Mutating a minibinder against a DUF22 domain-containing protein

The target is a DUF22 domain-containing protein from Atribacterota.

Target sequence: MIKNLTHHPVTIFKNNSVYRSIEPEGIVPRCQEERIQIGEIDEIPIMTTRFGPVYNLPDKEEGVFLIVSPIVANALPERDDLLVPDLLVRDSQGHIIGAEALARVTWWGCETF

Starting binder: QEYLGFMDEEDRERLARMFREKYERFLARFPGLSEADRREAERALAAAVAEPEDHELQQAFRQILARLARRLNR

Computed backbone of the complex, before any changes:
Amino acid sequence: MIKNLTHHPVTIFKNNSVYRSIEPEGIVPRCQEERIQIGEIDEIPIMTTRFGPVYNLPDKEEGVFLIVSPIVANALPERDDLLVPDLLVRDSQGHIIGAEALARVTWWGCETF
Amino acid sequence: QEYLGFMDEEDRERLARMFREKYERFLARFPGLSEADRREAERALAAAVAEPEDHELQQAFRQILARLARRLNR
């Protein structure tokens, strides 16, 4: 089962035609941003930005996948039930009208940083 | 551009900041990055932040950083 936790219908295309339109559930998770002081040099604060917590995100359920805003998926790469639209379909003006796939966000922590 | 895709404007700006912060941490981790490698990474970063809904552009940026990290850890 796929639930759409974004503000807009997610229209899936196959073979240049609409295959499925997944309507919003009415719940939209949001990722909060925090500015955190991580140190100080010569009395000048050194700041970083931390992304999270995420609000309004349902707990994981067996067999259920959640389409979320990319910011939410990128903030919680350990949640393997989160999907984002992929292979975007655009109109002649460049506006996104749908997607041909849904994707998992690759875990950022697999990069050595 | 007026269309926001699947993200509102605030989330687009926040994702752009998240990606820039990730790149800054990468630079701190790998200070010996060549000029050519830095330009490649920055072009991919610019593309990813210009189109925050586009997973392909974000993935391309991630893959470039992963490849550079593997080479520089030698």

Every structure and every binding outcome described here was computed, not measured in a laboratory.

Trial 1 combined F19Q, R25L and E56Y. In the starting design, F19 on helix 1 lay against the target's W108, and R25 on the same helix grazed T48 and T49. On helix 3, E56 rested on L87 with its negative charge close to that of the target's D86. Within the binder, the F19Q, R25L and E56Y changes together were predicted to leave affinity for the target about the same, so the starting design remained the parent sequence. Q19 made no lasting contact, L25 only brushed I38, I46, M47 and T48, and Y56 only brushed D86. The binder's E21 gained a salt bridge with R35 and hydrogen bonds to T49, while D8 lost its salt bridge with R30. These gains and losses may have offset each other.

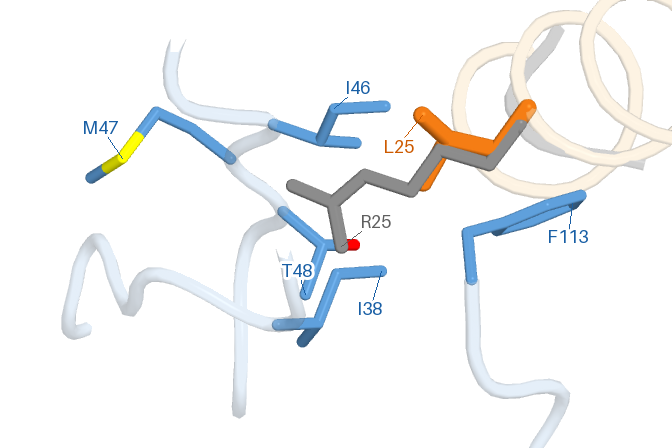
Close-up of R25L, with the old side chain in gray, the new one in orange and the target's I38, I46, M47, T48 and F113 in blue; the old binder is laid onto the new pose. In every panel, a dashed line is a polar contact in that particular model; some don't hold up in repeat predictions, and the text doesn't count them.

Trial 2 combined M7N, P52L, R62W and A69L. M7, in the opening loop, covered the target's P70 and I71. P52, in a later loop, made slight contact with P70. On helix 3, R62 hydrogen-bonded to N74 and lay against W108, while A69 had no lasting contact. In the M7N, P52L, R62W and A69L variant, the binder's hold on the target was predicted to be far weaker, and the parent sequence stayed. The model gave no reliable placement, so the new contacts cannot be read. One plausible factor is M7N, which puts a polar side chain where a greasy one met P70 and I71.

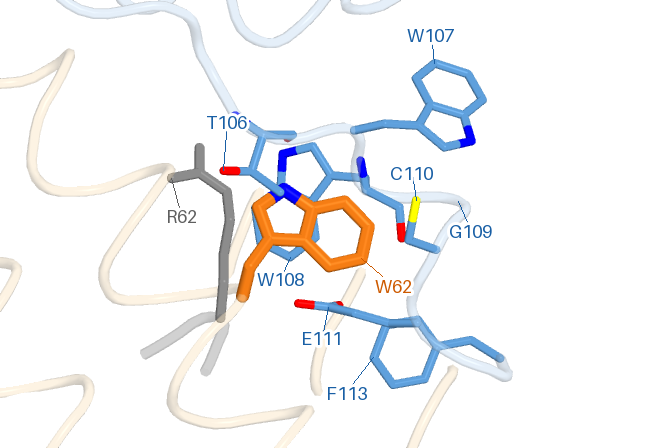
Close-up of R62W, with the variant laid onto the earlier design's pose and the target's T106, W107, W108, G109, C110, E111 and F113 drawn.

Trial 3 combined E21S, P52F and A69L. Helix 1's E21 lightly touched the target's T48 and T49, P52 did the same to P70, and A69 touched nothing consistently. Under E21S, P52F and A69L, the predicted affinity of this binder moved far downward, and the parent sequence was kept. The variant's pose was not trustworthy, and the modest old contacts do not explain so large a drop.

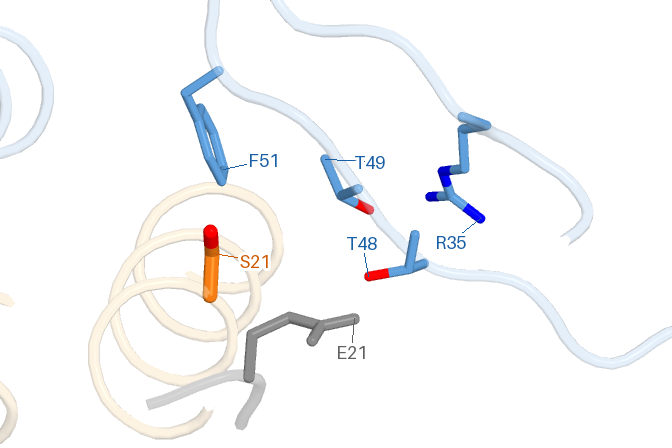
Close-up of E21S, with the target's R35, T48, T49 and F51 drawn.

Trial 4 combined L15I, E51L and L65Y. L15, on helix 1, sat against the target's P70, I71 and N74. E51, in the loop before helix 3, formed a salt bridge with R90, and L65 on helix 3 met F113. Predicted engagement of the target by the L15I, E51L and L65Y variant waned sharply, leaving the parent sequence in place. No dependable pose emerged. E51L removes the charge that paired with R90, which may have contributed.

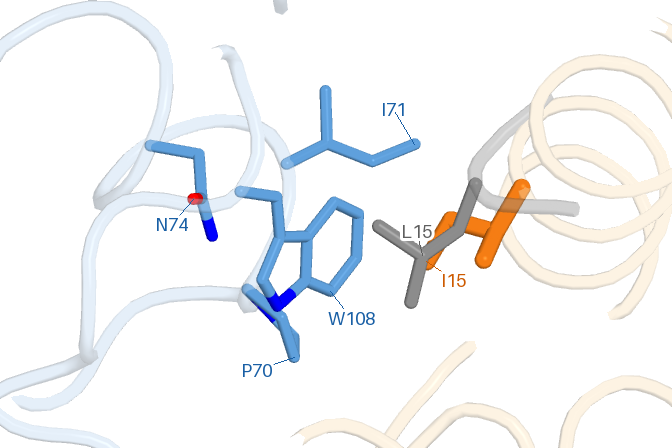
Close-up of L15I, with the target's P70, I71, N74 and W108 drawn.

Trial 5 combined Y3W, F30S, H55F and A69T. Y3, near the start of the chain, lay against the target's H95 and I96. H55, at the start of helix 3, contacted V84, D86, A103 and V105. Neither F30 nor A69 had a steady partner. Entry for the Y3W, F30S, H55F and A69T variant of this binder. Predicted verdict: impaired binder, with the parent sequence retained. W3 moved to H8 and P85, F55 kept its neighbors and added R104, and T69 grazed G109 and C110. The binder's L15 lost N74. The contacts do not single out a cause.

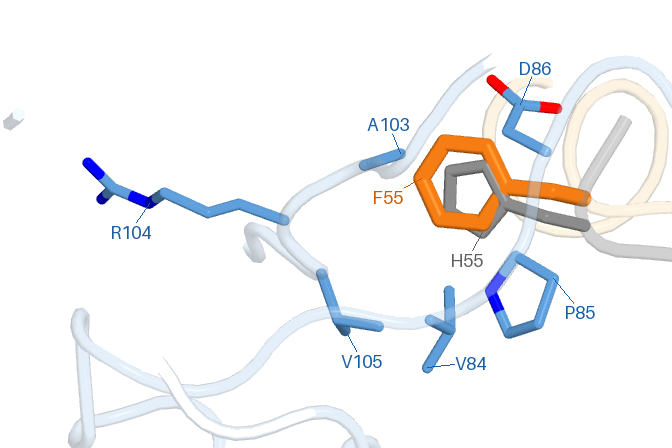
Close-up of H55F, with the target's V84, P85, D86, A103, R104 and V105 drawn.

Trial 6 combined Y3I, E51D and D54F. Y3 lay against the target's H95 and I96, E51 bridged to R90, and D54, in the same loop as E51, both bridged to R90 and touched L88. Together, Y3I, E51D and D54F seemed to diminish predicted affinity, so the parent sequence stood. The new arrangement could not be modelled with confidence. Since E51D keeps its negative charge and D54F does not, the loss of one acid facing R90 is a possible reason.

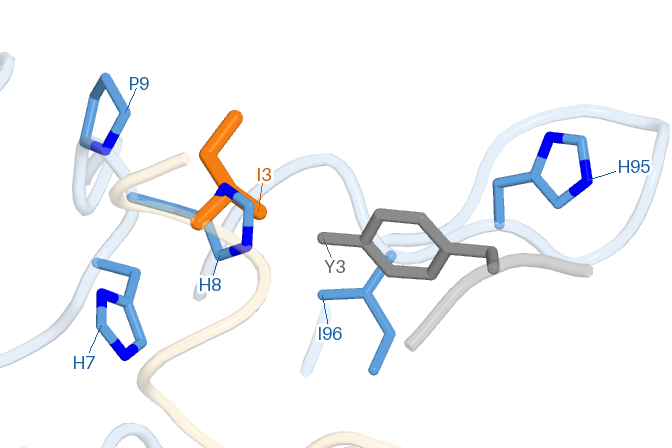
Close-up of Y3I, with the variant laid onto the earlier design's pose and the target's H7, H8, P9, H95 and I96 drawn.

Trial 7 combined Q1M, R14A and Q58P. Q1 had no steady contact, and helix 3's Q58 grazed the target's P70 and N74. R14, on helix 1, formed a salt bridge with E33, hydrogen-bonded to the backbone of C31 and lay against I71, despite sitting near the like-charged R30. Within the binder, the Q1M, R14A and Q58P changes were predicted to decrease affinity for the target, and the parent sequence was unchanged. A14 kept only faint contact with E33, F51 and I71. The binder shifted, losing the D8 bridge to R30 and the E51 bridge to R90, while R62 and A66 gained contacts. Alanine cannot replace arginine's charge, a likely part of the loss.

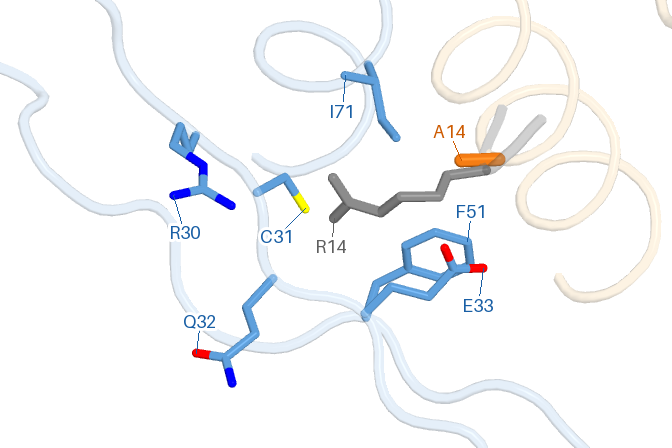
Close-up of R14A, with the target's R30, C31, Q32, E33, F51 and I71 drawn.

Trial 8 combined M18L, F30L and E56I. M18, on helix 1, filled a patch formed by the target's F51, I71, N74 and A75. F30 touched nothing consistently, and E56 lay on L87 near D86. In the M18L, F30L and E56I variant, the binder's hold on the target was predicted to be far weaker, and the parent sequence remained. Without a reliable pose, the cause stays open: M18L swaps one greasy side chain for another.

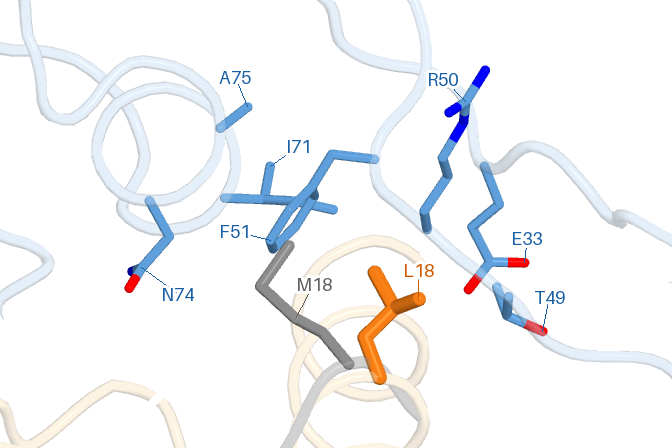
Close-up of M18L, with the target's E33, T49, R50, F51, I71, N74 and A75 drawn.

Trial 9 combined Q1R, D8T, R17E and L65A. Q1 was free of steady contact, D8 bridged to the target's R30, helix 1's R17 bridged to E33, and L65 met F113. Under Q1R, D8T, R17E and L65A, the predicted affinity of this binder moved downward, and the parent sequence held. The pose was uncertain. R17E would set a negative charge near the negative E33, so repulsion may have played a part.

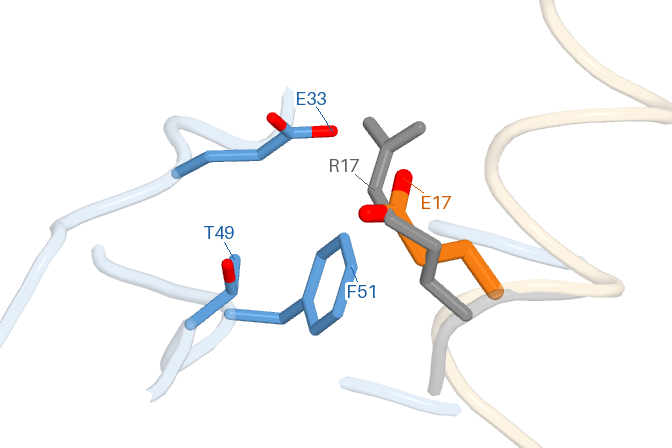
Close-up of R17E, with the target's E33, T49 and F51 drawn.

Trial 10 combined E2D, K22R, E53D and A69M. E2 and A69 had no steady contacts. K22, on helix 1, lay along the target's W108, and E53, in the loop before helix 3, touched I96. Predicted engagement of the target by the E2D, K22R, E53D and A69M variant intensified, and all four mutations entered the parent sequence. R22 hydrogen-bonded to the backbone of N74 and lay against W107, M69 reached F113, and D53 kept I96. Elsewhere, Q58 bonded to N74 and R62 to the backbone of T106, though L65 lost F113. The added polar and greasy contacts may explain the gain, but no single mutation can claim it.

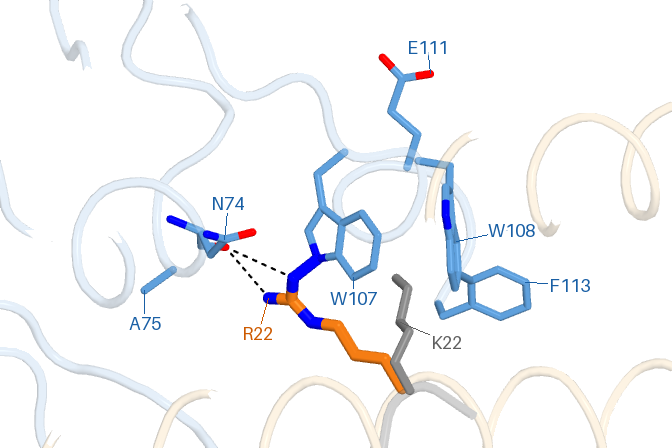
Close-up of K22R, with the target's N74, A75, W107, W108, E111 and F113 drawn.

Trial 11 combined G5Y, M7L and L15Q. G5, in the opening loop, grazed the target's H8 and I96, M7 covered P70 and I71, and L15 sat against P70, I71 and N74. Entry for the G5Y, M7L and L15Q variant of this binder. Predicted verdict: badly impaired binder, with the trial 10 design still the parent sequence. Y5 touched I96 and bonded to H8 through its own backbone, L7 added S69, and Q15 kept P70 and I71 while bonding to the backbone of I71. R62 lost its bond to T106. Polar glutamine suits this greasy patch poorly, though the contacts explain the drop only in part.

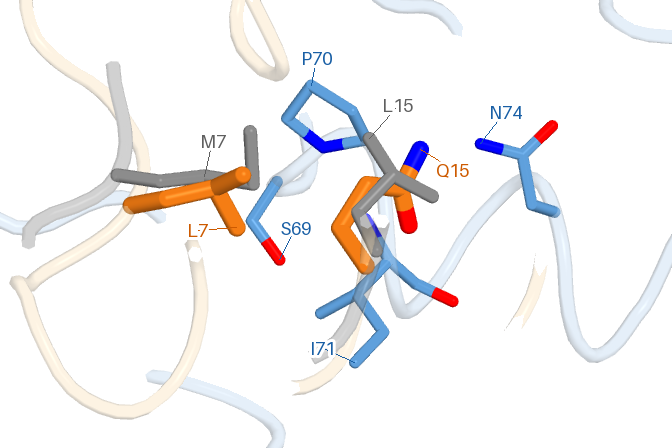
Close-up of L15Q and M7L, with the target's S69, P70, I71 and N74 drawn.

Trial 12 combined G5N, E51D and H55N. G5 grazed the target's H8 and I96, E51 bridged to R90, and H55 contacted V84, D86, A103 and V105. Together, G5N, E51D and H55N seemed to enhance predicted affinity greatly, and all three joined the parent sequence. D51 kept the bridge to R90, N5 still brushed H8, and N55 gave up A103 and V105 but hydrogen-bonded to D86. L4 gained a backbone-to-backbone bond with I96, R14 reached F51, and R62 reached V105. The new polar contact at D86 may have helped, alongside the other changes.

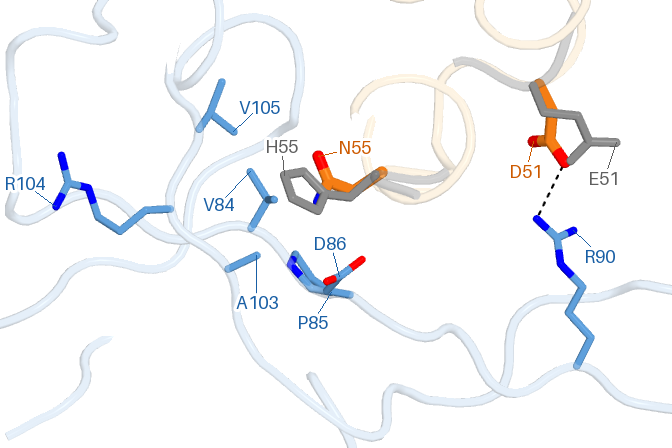
Close-up of H55N and E51D, with the target's V84, P85, D86, R90, A103, R104 and V105 drawn.

Trial 13 combined L4I, R14Y, R22F and R62Y. L4 shared its backbone bond with the target's I96. R14 bridged to E33, bonded to the backbone of C31 and lay against F51 and I71. R22 bonded to the backbone of N74 and lay on W107, while R62 bonded to N74 and touched V105 and W107. Within the binder, the L4I, R14Y, R22F and R62Y changes were predicted to decrease affinity for the target by a large margin, so the trial 12 design remained the parent sequence. Y14 bonded to the backbone of Q32, R50 and G52, F22 spread over W107, W108, C110 and F113, and Y62 kept N74. M18, however, left I71, N74 and A75. More contacts did not mean a better prediction; losing R14's charge opposite E33 may be one reason.

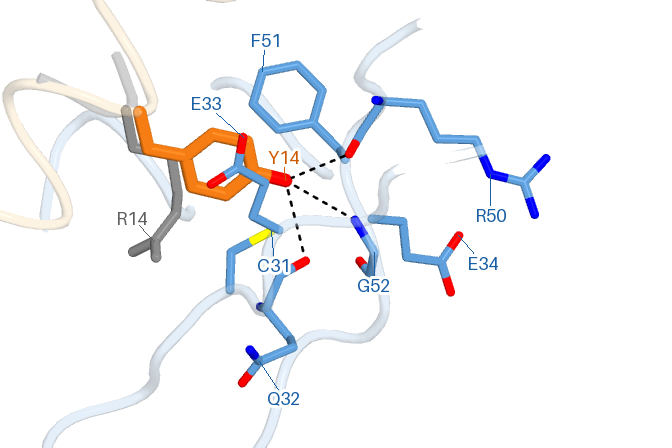
Close-up of R14Y, with the target's C31, Q32, E33, E34, R50, F51 and G52 drawn.

Trial 14 combined D8E, F19H, R22D and F26Y. D8 bridged to the target's R30, F19 lay against N74 and W107, R22 bonded to the backbone of N74 and touched W107, and F26, farther along helix 1, met F113. In the D8E, F19H, R22D and F26Y variant, the binder's hold on the target was predicted to be far weaker, and the parent sequence stayed. E8 bonded to H7, H19 touched W107 and W108, and D22 bridged to R50 instead. Y26 lost F113, and R14 lost its bridge to E33. That lost charge pair, together with the lost contact at F113, may account for some of the decline.

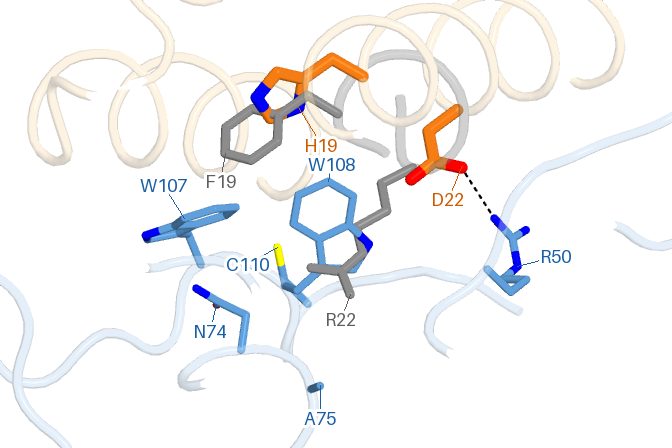
Close-up of R22D and F19H, with the target's R50, N74, A75, W107, W108 and C110 drawn.

Trial 15 combined L15I, F19Y, D51I and F61Y. L15 now sat against the target's I71 alone, F19 touched N74 and W107, D51 bridged to R90, and F61 on helix 3 lay on W107. Under L15I, F19Y, D51I and F61Y, the predicted affinity of this binder moved far downward, and the parent sequence was kept. No pose could be trusted. D51I takes away a charge facing R90, a plausible contributor.

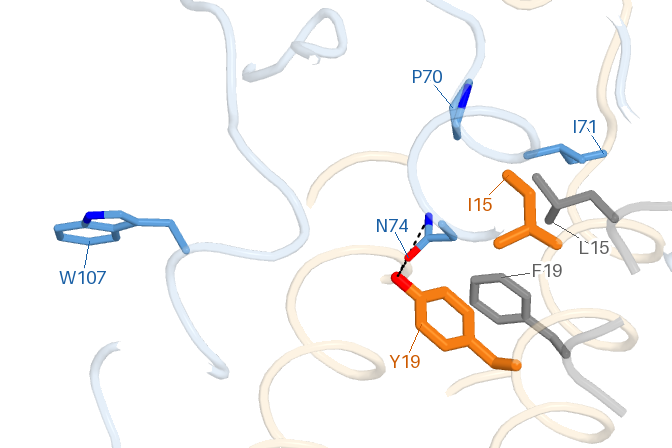
Close-up of L15I and F19Y, with the target's P70, I71, N74 and W107 drawn.

Trial 16 combined L15I, E21K, R22H and D54F. L15 touched the target's I71, E21 hydrogen-bonded to T49, R22 bonded to the backbone of N74 and lay on W107, and D54 bridged to R90 while touching L88. Predicted engagement of the target by the L15I, E21K, R22H and D54F variant waned sharply, and the parent sequence did not change. The pose was again unreliable. D54F removes an acid opposite R90, which may have hurt.

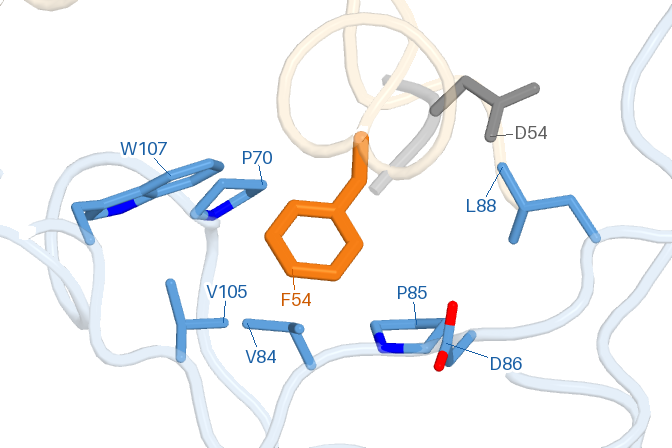
Close-up of D54F, with the target's P70, V84, P85, D86, L88, V105 and W107 drawn.

The best design overall was the one from trial 12, predicted to bind far better than the start. It carries E2D, G5N, K22R, E51D, E53D, H55N and A69M.

Final binder: QDYLNFMDEEDRERLARMFRERYERFLARFPGLSEADRREAERALAAAVADPDDNELQQAFRQILARLMRRLNR

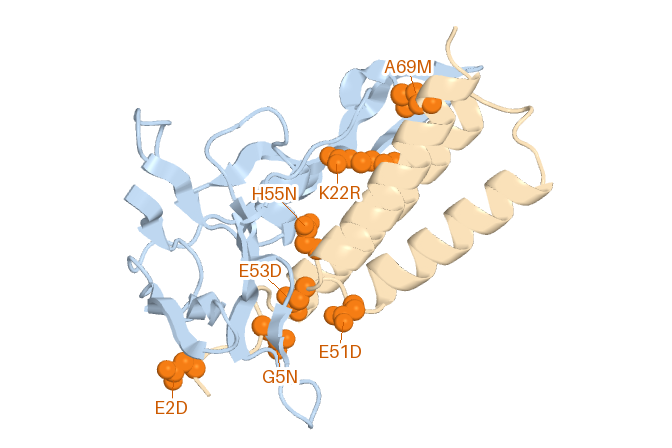
The whole final complex, with the target in pale blue, the binder in pale orange and the side chains that differ from the start shown as orange spheres.

The predictions favor a binder that matches this target's charges and covers its greasy patches. Acids at 51 and 54 face the target's R90. Aspartate and glutamate both served at 51, while every trial with a greasy residue at either position did worse. Aspartate at 8 pairs with R30, and arginines at 14 and 17 pair with E33; each trial that replaced one of them lost ground, though always alongside other mutations.

M7, L15 and M18 cover the region around P70, I71 and F51. Even close greasy substitutes there appeared only in trials that fell far behind, so the safer course is to leave them alone. F26 meets F113, and F61 meets W107. Position 19 is less clear, since glutamine appeared in a trial that came out level, while histidine and tyrosine appeared in ones that fell sharply.

Arginine at 22, asparagine at 55 and methionine at 69 all arrived in improving trials, and they contact N74 and W107, D86, and F113 respectively. Their separate contributions remain unknown. What the predictions advise against is removing a charge that has a partner, placing like charges together, or counting new contacts as proof of a stronger binder.